# Reading a nanobody interface with ribosomal protein bS16

The starting design is a nanobody (VHH) modelled against bS16, a protein of the bacterial small ribosomal subunit.

Target sequence: MVKLRMQRGGKTHRPFYKIVATHGTRKRDGDYIERIGSYDSIVTPPKVTIDEAKALKWLSQGAQPSDTVKSLLRKAGILHKWRLTAKGMAAEEIQAEMEKWRAKQGEKAAAKRVKKTKALKKKTETKAEVKTEPAAPAAE

Starting nanobody: EVQLVESGGGLVQAGGSLRLSCVASGITIGNKAMAWYRQPPGNERDWVATIVGGEIYYADSVKGRFTVSRDNAKNTLYLQMNSLEPEDTATYYCWDLYNRIWGQGTLVTVSS

Predicted structure:
């Protein structure tokens, strides 16, 4: 089984990570099948580079990303694009859907900030029941 | 109910050929991401090939010997296996990547 994971870079004094595809039984640093990106934590904000074509190729092979890599792929929109691709959606439709998705992520981020601000105000005035929002459908 | 049913496995001599079929019901294969995996006796399932849209990807171990195709009129995914080797002995599975559904598998045994 192939995994997508972070692997410490070559310079020991610089926190740099490769994002790599590895065989699931391999545990050694420096031994990987293919590099798909990088995470440079020295700069602020961290510089993240992911080759989308390579990431989608490995996802198409059932590669399992680590929690950290999964988060990076999600933030980049690559996981969403992968699901649309797997549905058999045409390239032009995928592009339109990705634009919609990115807009919704911006709206969700803004709404989350407003909800957090309201919760802080409630703590100083009155207590109210926690509002439950529908969870996104979980993959099974 | 979504179902994938593999067939076409059997005993074959090294150097021989087989064509596996995976018939889908409850879904239309269309341009969906579909894959072939295999599980050698006593080992984990290994990826063999994926077809997604107009692209087909193969594991290095089967590249040039195996060919994936699909027939949307029959709602069927195919795996043509040529130049079979004993290490190709495994149970072969069809996989729907989007719905994350496995078929039951079909056994291929390659004798030397």
């Amino acid at each position: 089984m192939v995994k997508l994971r972070m692997q410490r870079g070559g310079k020991t004094h610089r926190p740099f990570y490769k994002i790599v595809a590895t065989h699931g039984t391999r545990k050694r640093d420096g031994d990987y099948i293919e590099r798909i990106g990088s995470y440079d934590s020295i700069v602020t904000p961290p510089k993240v580079t992911i080759d989308e074509a390579k990431a989608l190729k490995w996802l198409s092979q059932g590669a399992q990303p680590s929690d950290t890599v999964k988060s990076l792929l999600r933030k980049a929109g690559i996981l969403h694009k992968w699901r649309l691709t797997a549905k058999g959606m045409a390239a032009e439709e995928i592009q339109a859907e990705m634009e919609k998705w990115r807009a919704k992520q911006g709206e969700k981020a803004a709404a989350k900030r407003v909800k957090k601000t309201k919760a802080l105000k409630k703590k100083t005035e009155t207590k109210a029941e926690v509002k439950t929002e529908p969870a996104a459908p979980a993959a099974e | 109910e979504v179902q994938l049913v593999e067939s076409g496995g059997g005993l074959v001599q090294a150097g021989g050929s087989l064509r596996l079929s995976c018939v889908a019901s409850g879904i239309t294969i269309g341009n969906k991401a579909m894959a072939w995996y295999r599980q050698p006796p006593g080992n984990e399932r290994d990826w063999v090939a994926t077809i997604v849209g107009g692209e087909i990807y193969y594991a290095d171990s089967v590249k040039g010997r195996f060919t994936v195709s699909r027939d949307n009129a029959k709602n069927t995914l195919y795996l043509q296996m040529n130049s079979l080797e004993p290490e190709d002995t495994a149970t072969y599975y069809c996989w729907d990547l989007y719905n994350r559904i496995w078929g039951q598998g079909t056994l291929v045994t390659v004798s030397s």

Numbering runs sequentially along each chain, not by an antibody scheme. Structures and outcomes alike are computed rather than measured, with each effect judged by comparing predicted interfaces.

The nanobody sits across two neighbouring patches. On the first, its framework residue Tyr37 hydrogen-bonds to the backbone of target Gln61, and Trp47 rests against the same residue. Thr50 of CDR2 lies against target Ser60 and hydrogen-bonds to its backbone.

The second patch is a target helix that includes Trp82 through Lys87. From CDR3, Leu97 bridges target Ser60 and Trp82, while Tyr98 covers Arg83, Ala86 and Lys87. From CDR1, Ala33 pairs its backbone with that of target Ala86, Lys32 meets Lys87, and Asn31 touches Gly88 just beyond the helix. Val52 of CDR2 contacts target Thr85.

Every mutation is in the nanobody. Each variant is made from, and compared with, the best design so far, called the baseline.

## 1. Y98Q and R100L

Problem: What happens when CDR3 takes both Y98Q and R100L?

Solution: The variant ranks far worse and is set aside. Tyr98 lies across target Arg83, Ala86 and Lys87, whereas Arg100 has no steady contact. With glutamine and leucine in their places, the model cannot place the nanobody confidently. Losing the ring is the likelier cause, but this pair cannot separate the two effects.

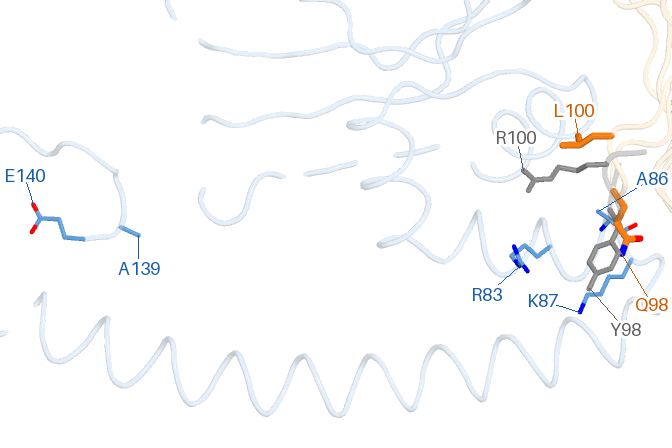
Y98Q and R100L near target Arg83, Ala86 and Lys87, with old side chains in gray, new ones in orange and target residues in blue. Throughout, dashed lines are the polar contacts of just the one model drawn; the text follows the consensus of the predictions, so the two can differ.

## 2. K32R

Problem: How does K32R, an exchange of positive side chains in CDR1, affect the prediction?

Solution: Predicted affinity is about the same, so Lys32 stays. The lysine packs against target Lys87, while arginine only grazes Ala86, Lys87 and Gly88. The charge is unchanged, and the exact fit here seems to matter little.

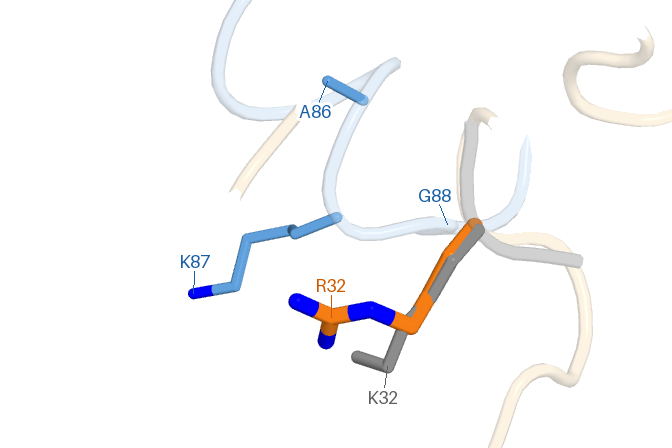
K32R beside target Ala86, Lys87 and Gly88.

## 3. Y98D

Problem: Y98D puts a negative charge in CDR3. How does the variant rank?

Solution: It ranks far lower, and Tyr98 is retained. Target Arg83 and Lys87 might seem natural partners for aspartate, yet no reliable pose emerges. Their long side chains also offer nonpolar surface, which a tyrosine ring can probably cover far better than a short carboxylate can.

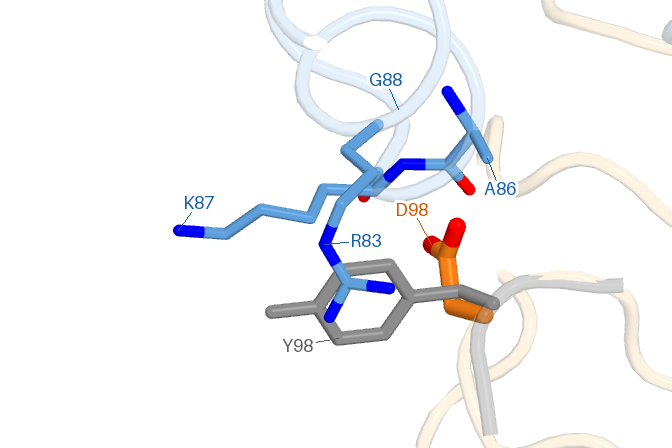
Y98D laid onto the baseline's pose, with target Arg83, Ala86, Lys87 and Gly88.

## 4. R100Y

Problem: What follows from R100Y, which trades a CDR3 charge for an aromatic ring?

Solution: The variant is expected to be a stronger binder and becomes the baseline. Arg100 has no lasting contact, while Tyr100 brushes target Arg83. Elsewhere, the nanobody's Trp95 gains contact with target Gly62. The benefit may come from removing a positive charge near Arg83, from offering it a ring, or from both.

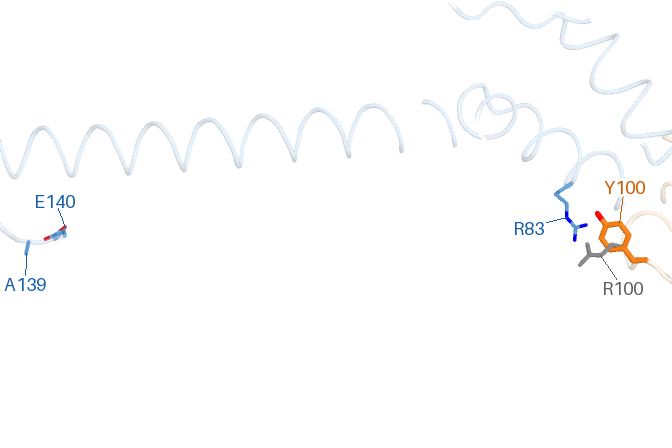
R100Y with target Arg83, Ala139 and Glu140.

## 5. Y98S

Problem: With Tyr100 in place, what does Y98S do?

Solution: By the model, this variant is far less likely to bind, and it is dropped. In the baseline, Tyr98 covers target Arg83, Ala86 and Lys87, and its backbone hydrogen-bonds to Arg83. With serine the pose becomes uncertain, suggesting that a hydroxyl is no substitute for the ring's broad surface.

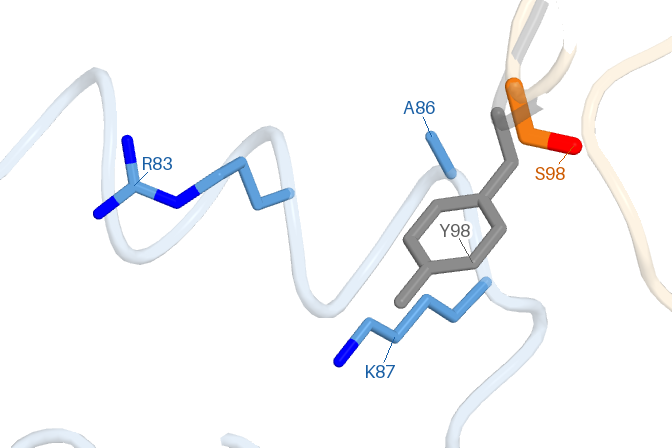
Y98S beside target Arg83, Ala86 and Lys87.

## 6. T50L

Problem: T50L makes a CDR2 side chain larger and nonpolar. What is the outcome?

Solution: Predicted affinity falls sharply, so Thr50 remains. Threonine fits against target Ser60 and hydrogen-bonds to its backbone, whereas the leucine variant has no dependable pose. Leucine lacks the hydroxyl for that bond and may also be too bulky.

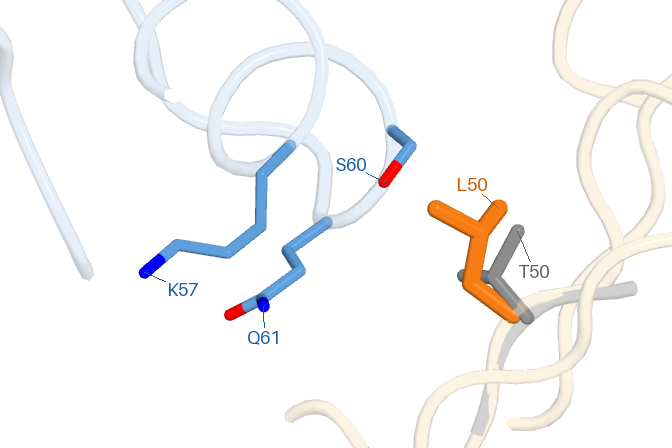
T50L laid onto the baseline's pose, with target Lys57, Ser60 and Gln61.

## 7. N99D

Problem: How does the design respond to N99D in CDR3?

Solution: It ranks higher, and Asp99 is carried forward. Neither asparagine nor aspartate makes a steady contact with the target, so contacts do not explain the gain. A negative charge might suit this lysine- and arginine-rich target at a distance, or it might influence the loop's shape.

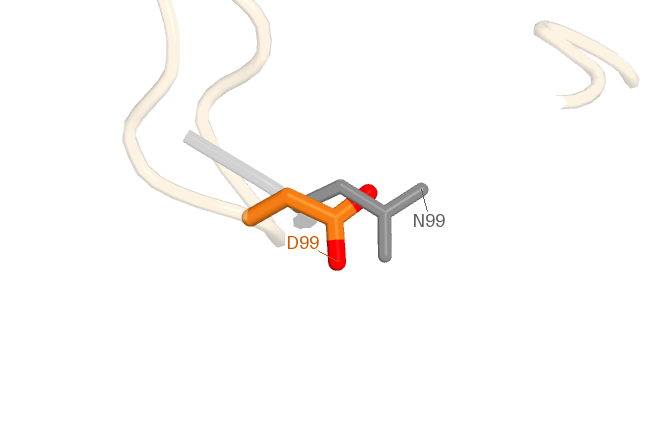
N99D, with no target residue close enough to be drawn.

## 8. Y57N and L97F

Problem: What is the combined effect of Y57N in CDR2 and L97F in CDR3?

Solution: Predicted affinity rises, and both mutations enter the baseline. Position 57 has no steady contact before or after. Leu97 by now only skims target Ser60, Gly62, Trp82 and Arg83, whereas Phe97 packs against Ser60 and Trp82. The nanobody's Tyr100 gains a hydrogen bond to target Arg83, while its Val52 loses contact with Thr85 and its Trp95 with Gly62. A ring plausibly fills the space beside Trp82 better, but neither mutation is tested alone, so neither can take the credit.

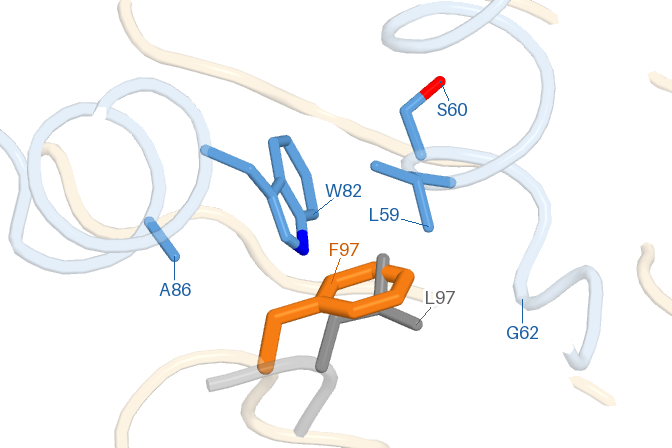
L97F among target Leu59, Ser60, Gly62, Trp82 and Ala86.

## 9. Y100F

Problem: Y100F removes a single hydroxyl from CDR3. Where does the variant rank?

Solution: It ranks about level with the baseline, which keeps Tyr100. Phenylalanine gives up the hydrogen bond to target Arg83 but still packs against it. That bond therefore appears to contribute little as long as the ring remains.

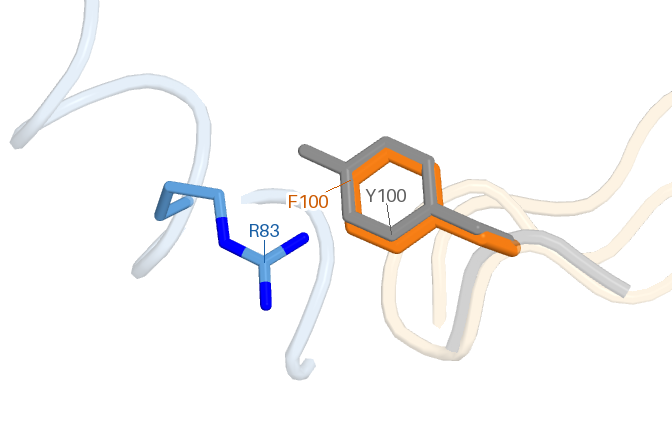
Y100F next to target Arg83.

## 10. T50R

Problem: What does the model make of T50R, a long, polar side chain in CDR2?

Solution: The variant is expected to be a much weaker binder and is not kept. Thr50 nestles against target Ser60 and bonds to its backbone, but with arginine the model finds no convincing placement. Arginine can donate hydrogen bonds, so excess size, a feature it shares with leucine, is a plausible cause. Its charge may add to the cost.

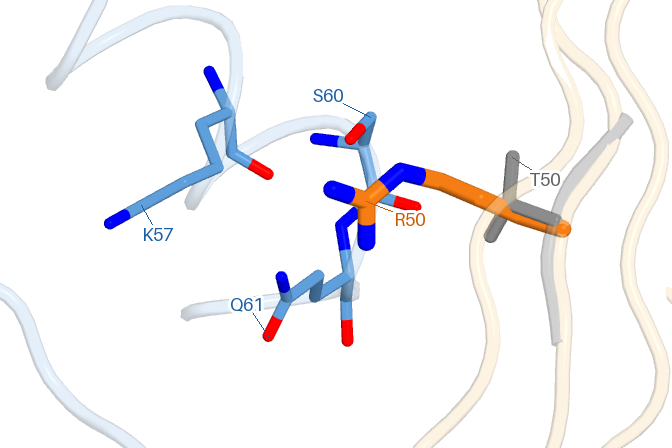
T50R laid onto the baseline's pose, with target Lys57, Ser60 and Gln61.

## 11. N31D

Problem: N31D swaps an amide for a carboxylate in CDR1. How does it fare?

Solution: It ranks far worse, and Asn31 stays. Asparagine rests against target Gly88, while the similarly sized aspartate leaves the pose unresolved. That contact alone does not explain so large a drop. The same swap helps at position 99, so negative charge is not a general advantage.

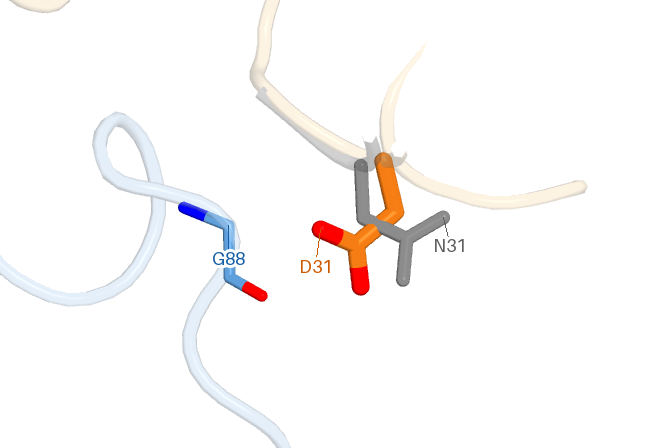
N31D laid onto the baseline's pose, beside target Gly88.

## 12. N31S and A33N

Problem: What happens when N31S and A33N are introduced together in CDR1?

Solution: Predicted affinity falls steeply, and both are discarded. In the baseline, Asn31 touches target Gly88, and Ala33 fits against Trp82 and Ala86 while pairing backbones with Ala86. The variant cannot be positioned with confidence. Asparagine may crowd position 33, or serine may fail to replace Asn31; the two cannot be told apart here.

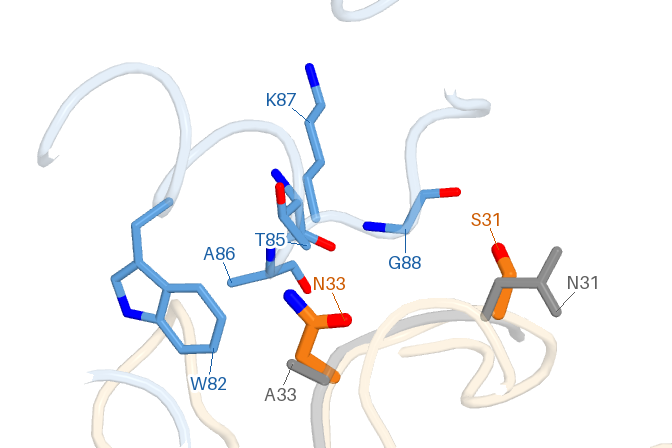
N31S and A33N laid onto the baseline's pose, with target Trp82, Ala86 and Gly88.

## 13. T50S

Problem: T50S removes a methyl group from CDR2. What is the result?

Solution: The ranking is essentially unchanged, and Thr50 is retained. Serine keeps the hydrogen bond to the backbone of target Ser60, though it no longer packs there. Target Trp82 gains contact with the nanobody's Val52 and loses it with Ala33. Alongside the leucine and arginine results, this suggests that position 50 needs a small side chain with a hydroxyl.

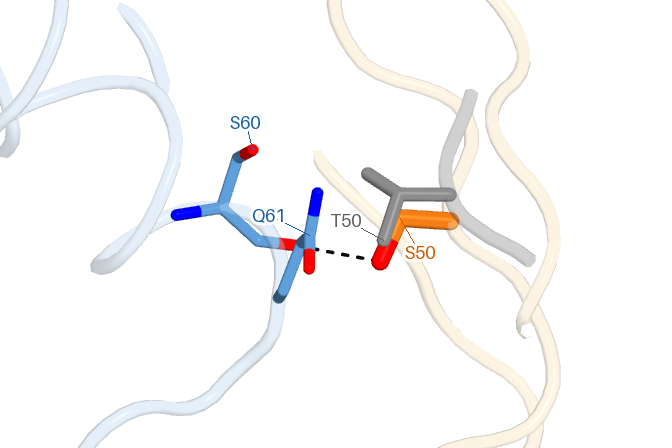
T50S beside target Ser60 and Gln61.

## 14. A33M and F97H

Problem: How do A33M in CDR1 and F97H in CDR3 perform as a pair?

Solution: The variant ranks far lower, leaving the baseline as it is. Met33 keeps alanine's contacts with target Trp82 and Ala86, including the backbone bond, and also reaches Ser60. His97 touches Trp82 but loses phenylalanine's contact with Ser60. The pose shifts, Thr50 stops packing against target Ser60, and Tyr100 loses its bond to target Arg83. Methionine may intrude on the space near Ser60, or the smaller, more polar histidine may fill it poorly.

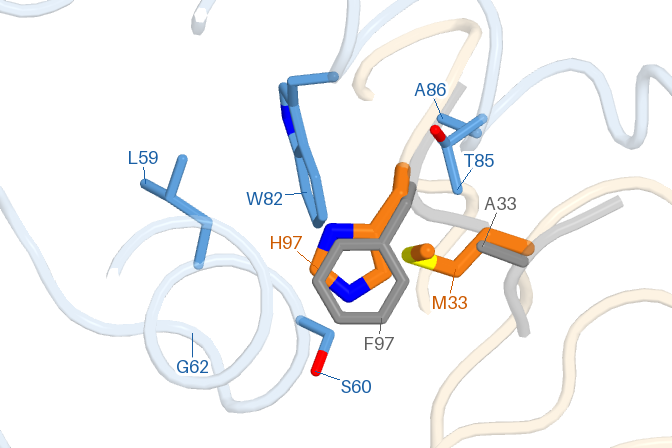
A33M and F97H with target Ser60, Trp82 and Ala86.

## 15. Y98T

Problem: What does Y98T, a short, branched side chain in CDR3, do to predicted affinity?

Solution: Predicted affinity falls, so Tyr98 is kept. Threonine hydrogen-bonds to the backbone of target Ala86, but tyrosine's packing over Arg83, Ala86 and Lys87 disappears. Target Arg83 also loses its bonds to the backbone at position 98 and to Tyr100. The new bond may soften the loss, yet it apparently cannot replace the ring.

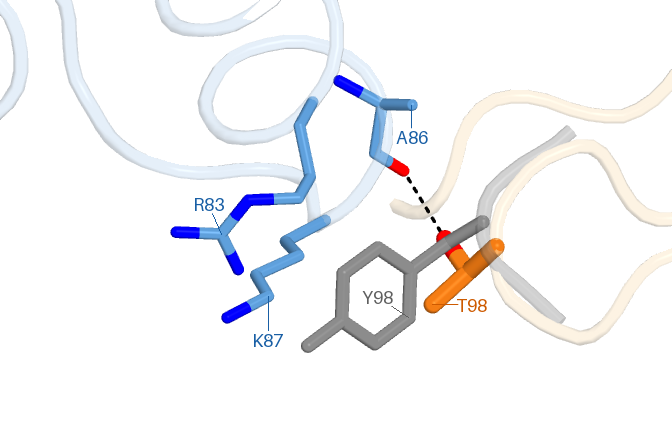
Y98T beside target Arg83, Ala86 and Lys87.

## 16. F97A

Problem: F97A reduces a CDR3 side chain to a methyl group. How does the variant compare?

Solution: The model rates it much less likely to bind, and Phe97 stays. Alanine still touches target Trp82 but no longer reaches Ser60. The nanobody's Trp95 regains contact with target Gly62, while Tyr100 loses its bond to Arg83. This single mutation supports the idea that nonpolar bulk at position 97 links the two patches.

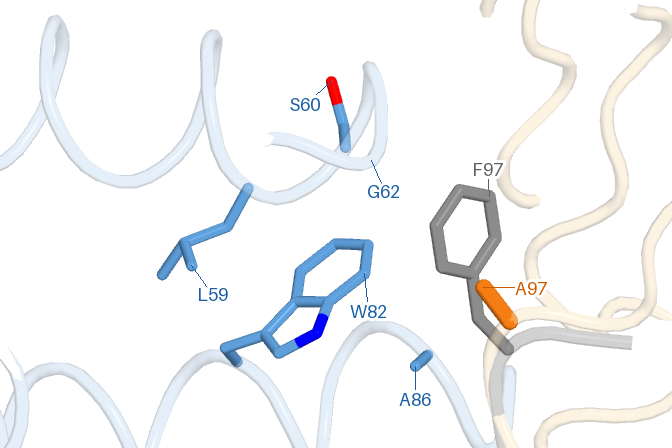
F97A among target Leu59, Ser60, Gly62, Trp82 and Ala86.

## 17. Y98R

Problem: What is predicted for Y98R, which places a long, positive side chain in CDR3?

Solution: The variant is expected to be a far weaker binder and is not adopted. Tyrosine's coverage of target Arg83, Ala86 and Lys87 gives way to an uncertain pose. Arginine may be repelled by the two positive residues, but neutral and negative replacements also rank lower, so the missing ring is the more consistent explanation.

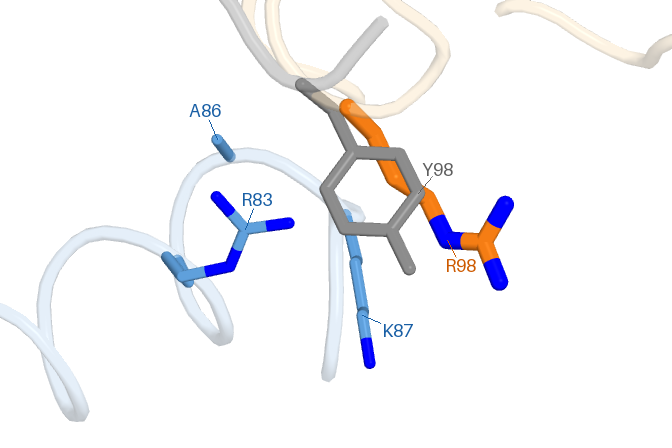
Y98R beside target Arg83, Ala86 and Lys87.

## The resulting design

The best design is variant 8, which carries Y57N, L97F, N99D and R100Y. It ranks far better than the start, and its predicted interface is moderately confident.

Final nanobody: EVQLVESGGGLVQAGGSLRLSCVASGITIGNKAMAWYRQPPGNERDWVATIVGGEINYADSVKGRFTVSRDNAKNTLYLQMNSLEPEDTATYYCWDFYDYIWGQGTLVTVSS

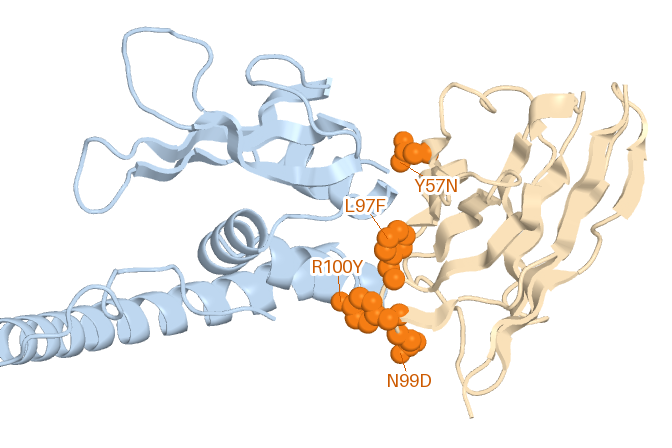
The final complex, with the target in pale blue, the nanobody in pale orange and side chains that differ from the start as orange spheres.

## What this target wants from a binder

The predictions favor aromatic CDR3 side chains along the target helix. Position 98 prefers tyrosine over every replacement tried, covering target Arg83, Ala86 and Lys87. Position 97 favors a large nonpolar group, with phenylalanine spanning target Ser60 and Trp82. At position 100, tyrosine and phenylalanine serve about equally against target Arg83. Aspartate is favored at position 99, although it has no steady contact.

Position 50 calls for threonine or serine to bond to the backbone of target Ser60. In CDR1, the predictions support keeping Asn31 by target Gly88 and accept lysine or arginine at position 32. Ala33 against target Ala86 is the cautious choice, though its replacements are tested only in pairs. The framework adds untested support: Tyr37 bonds to the backbones of target Gln61 and Gly62, Trp47 rests on Gln61, and Glu44 bonds to the backbone of Met1.

By the model, the changes to avoid are losing the ring at position 98, shrinking 97 to alanine, placing a bulky side chain at 50, and putting aspartate at 31.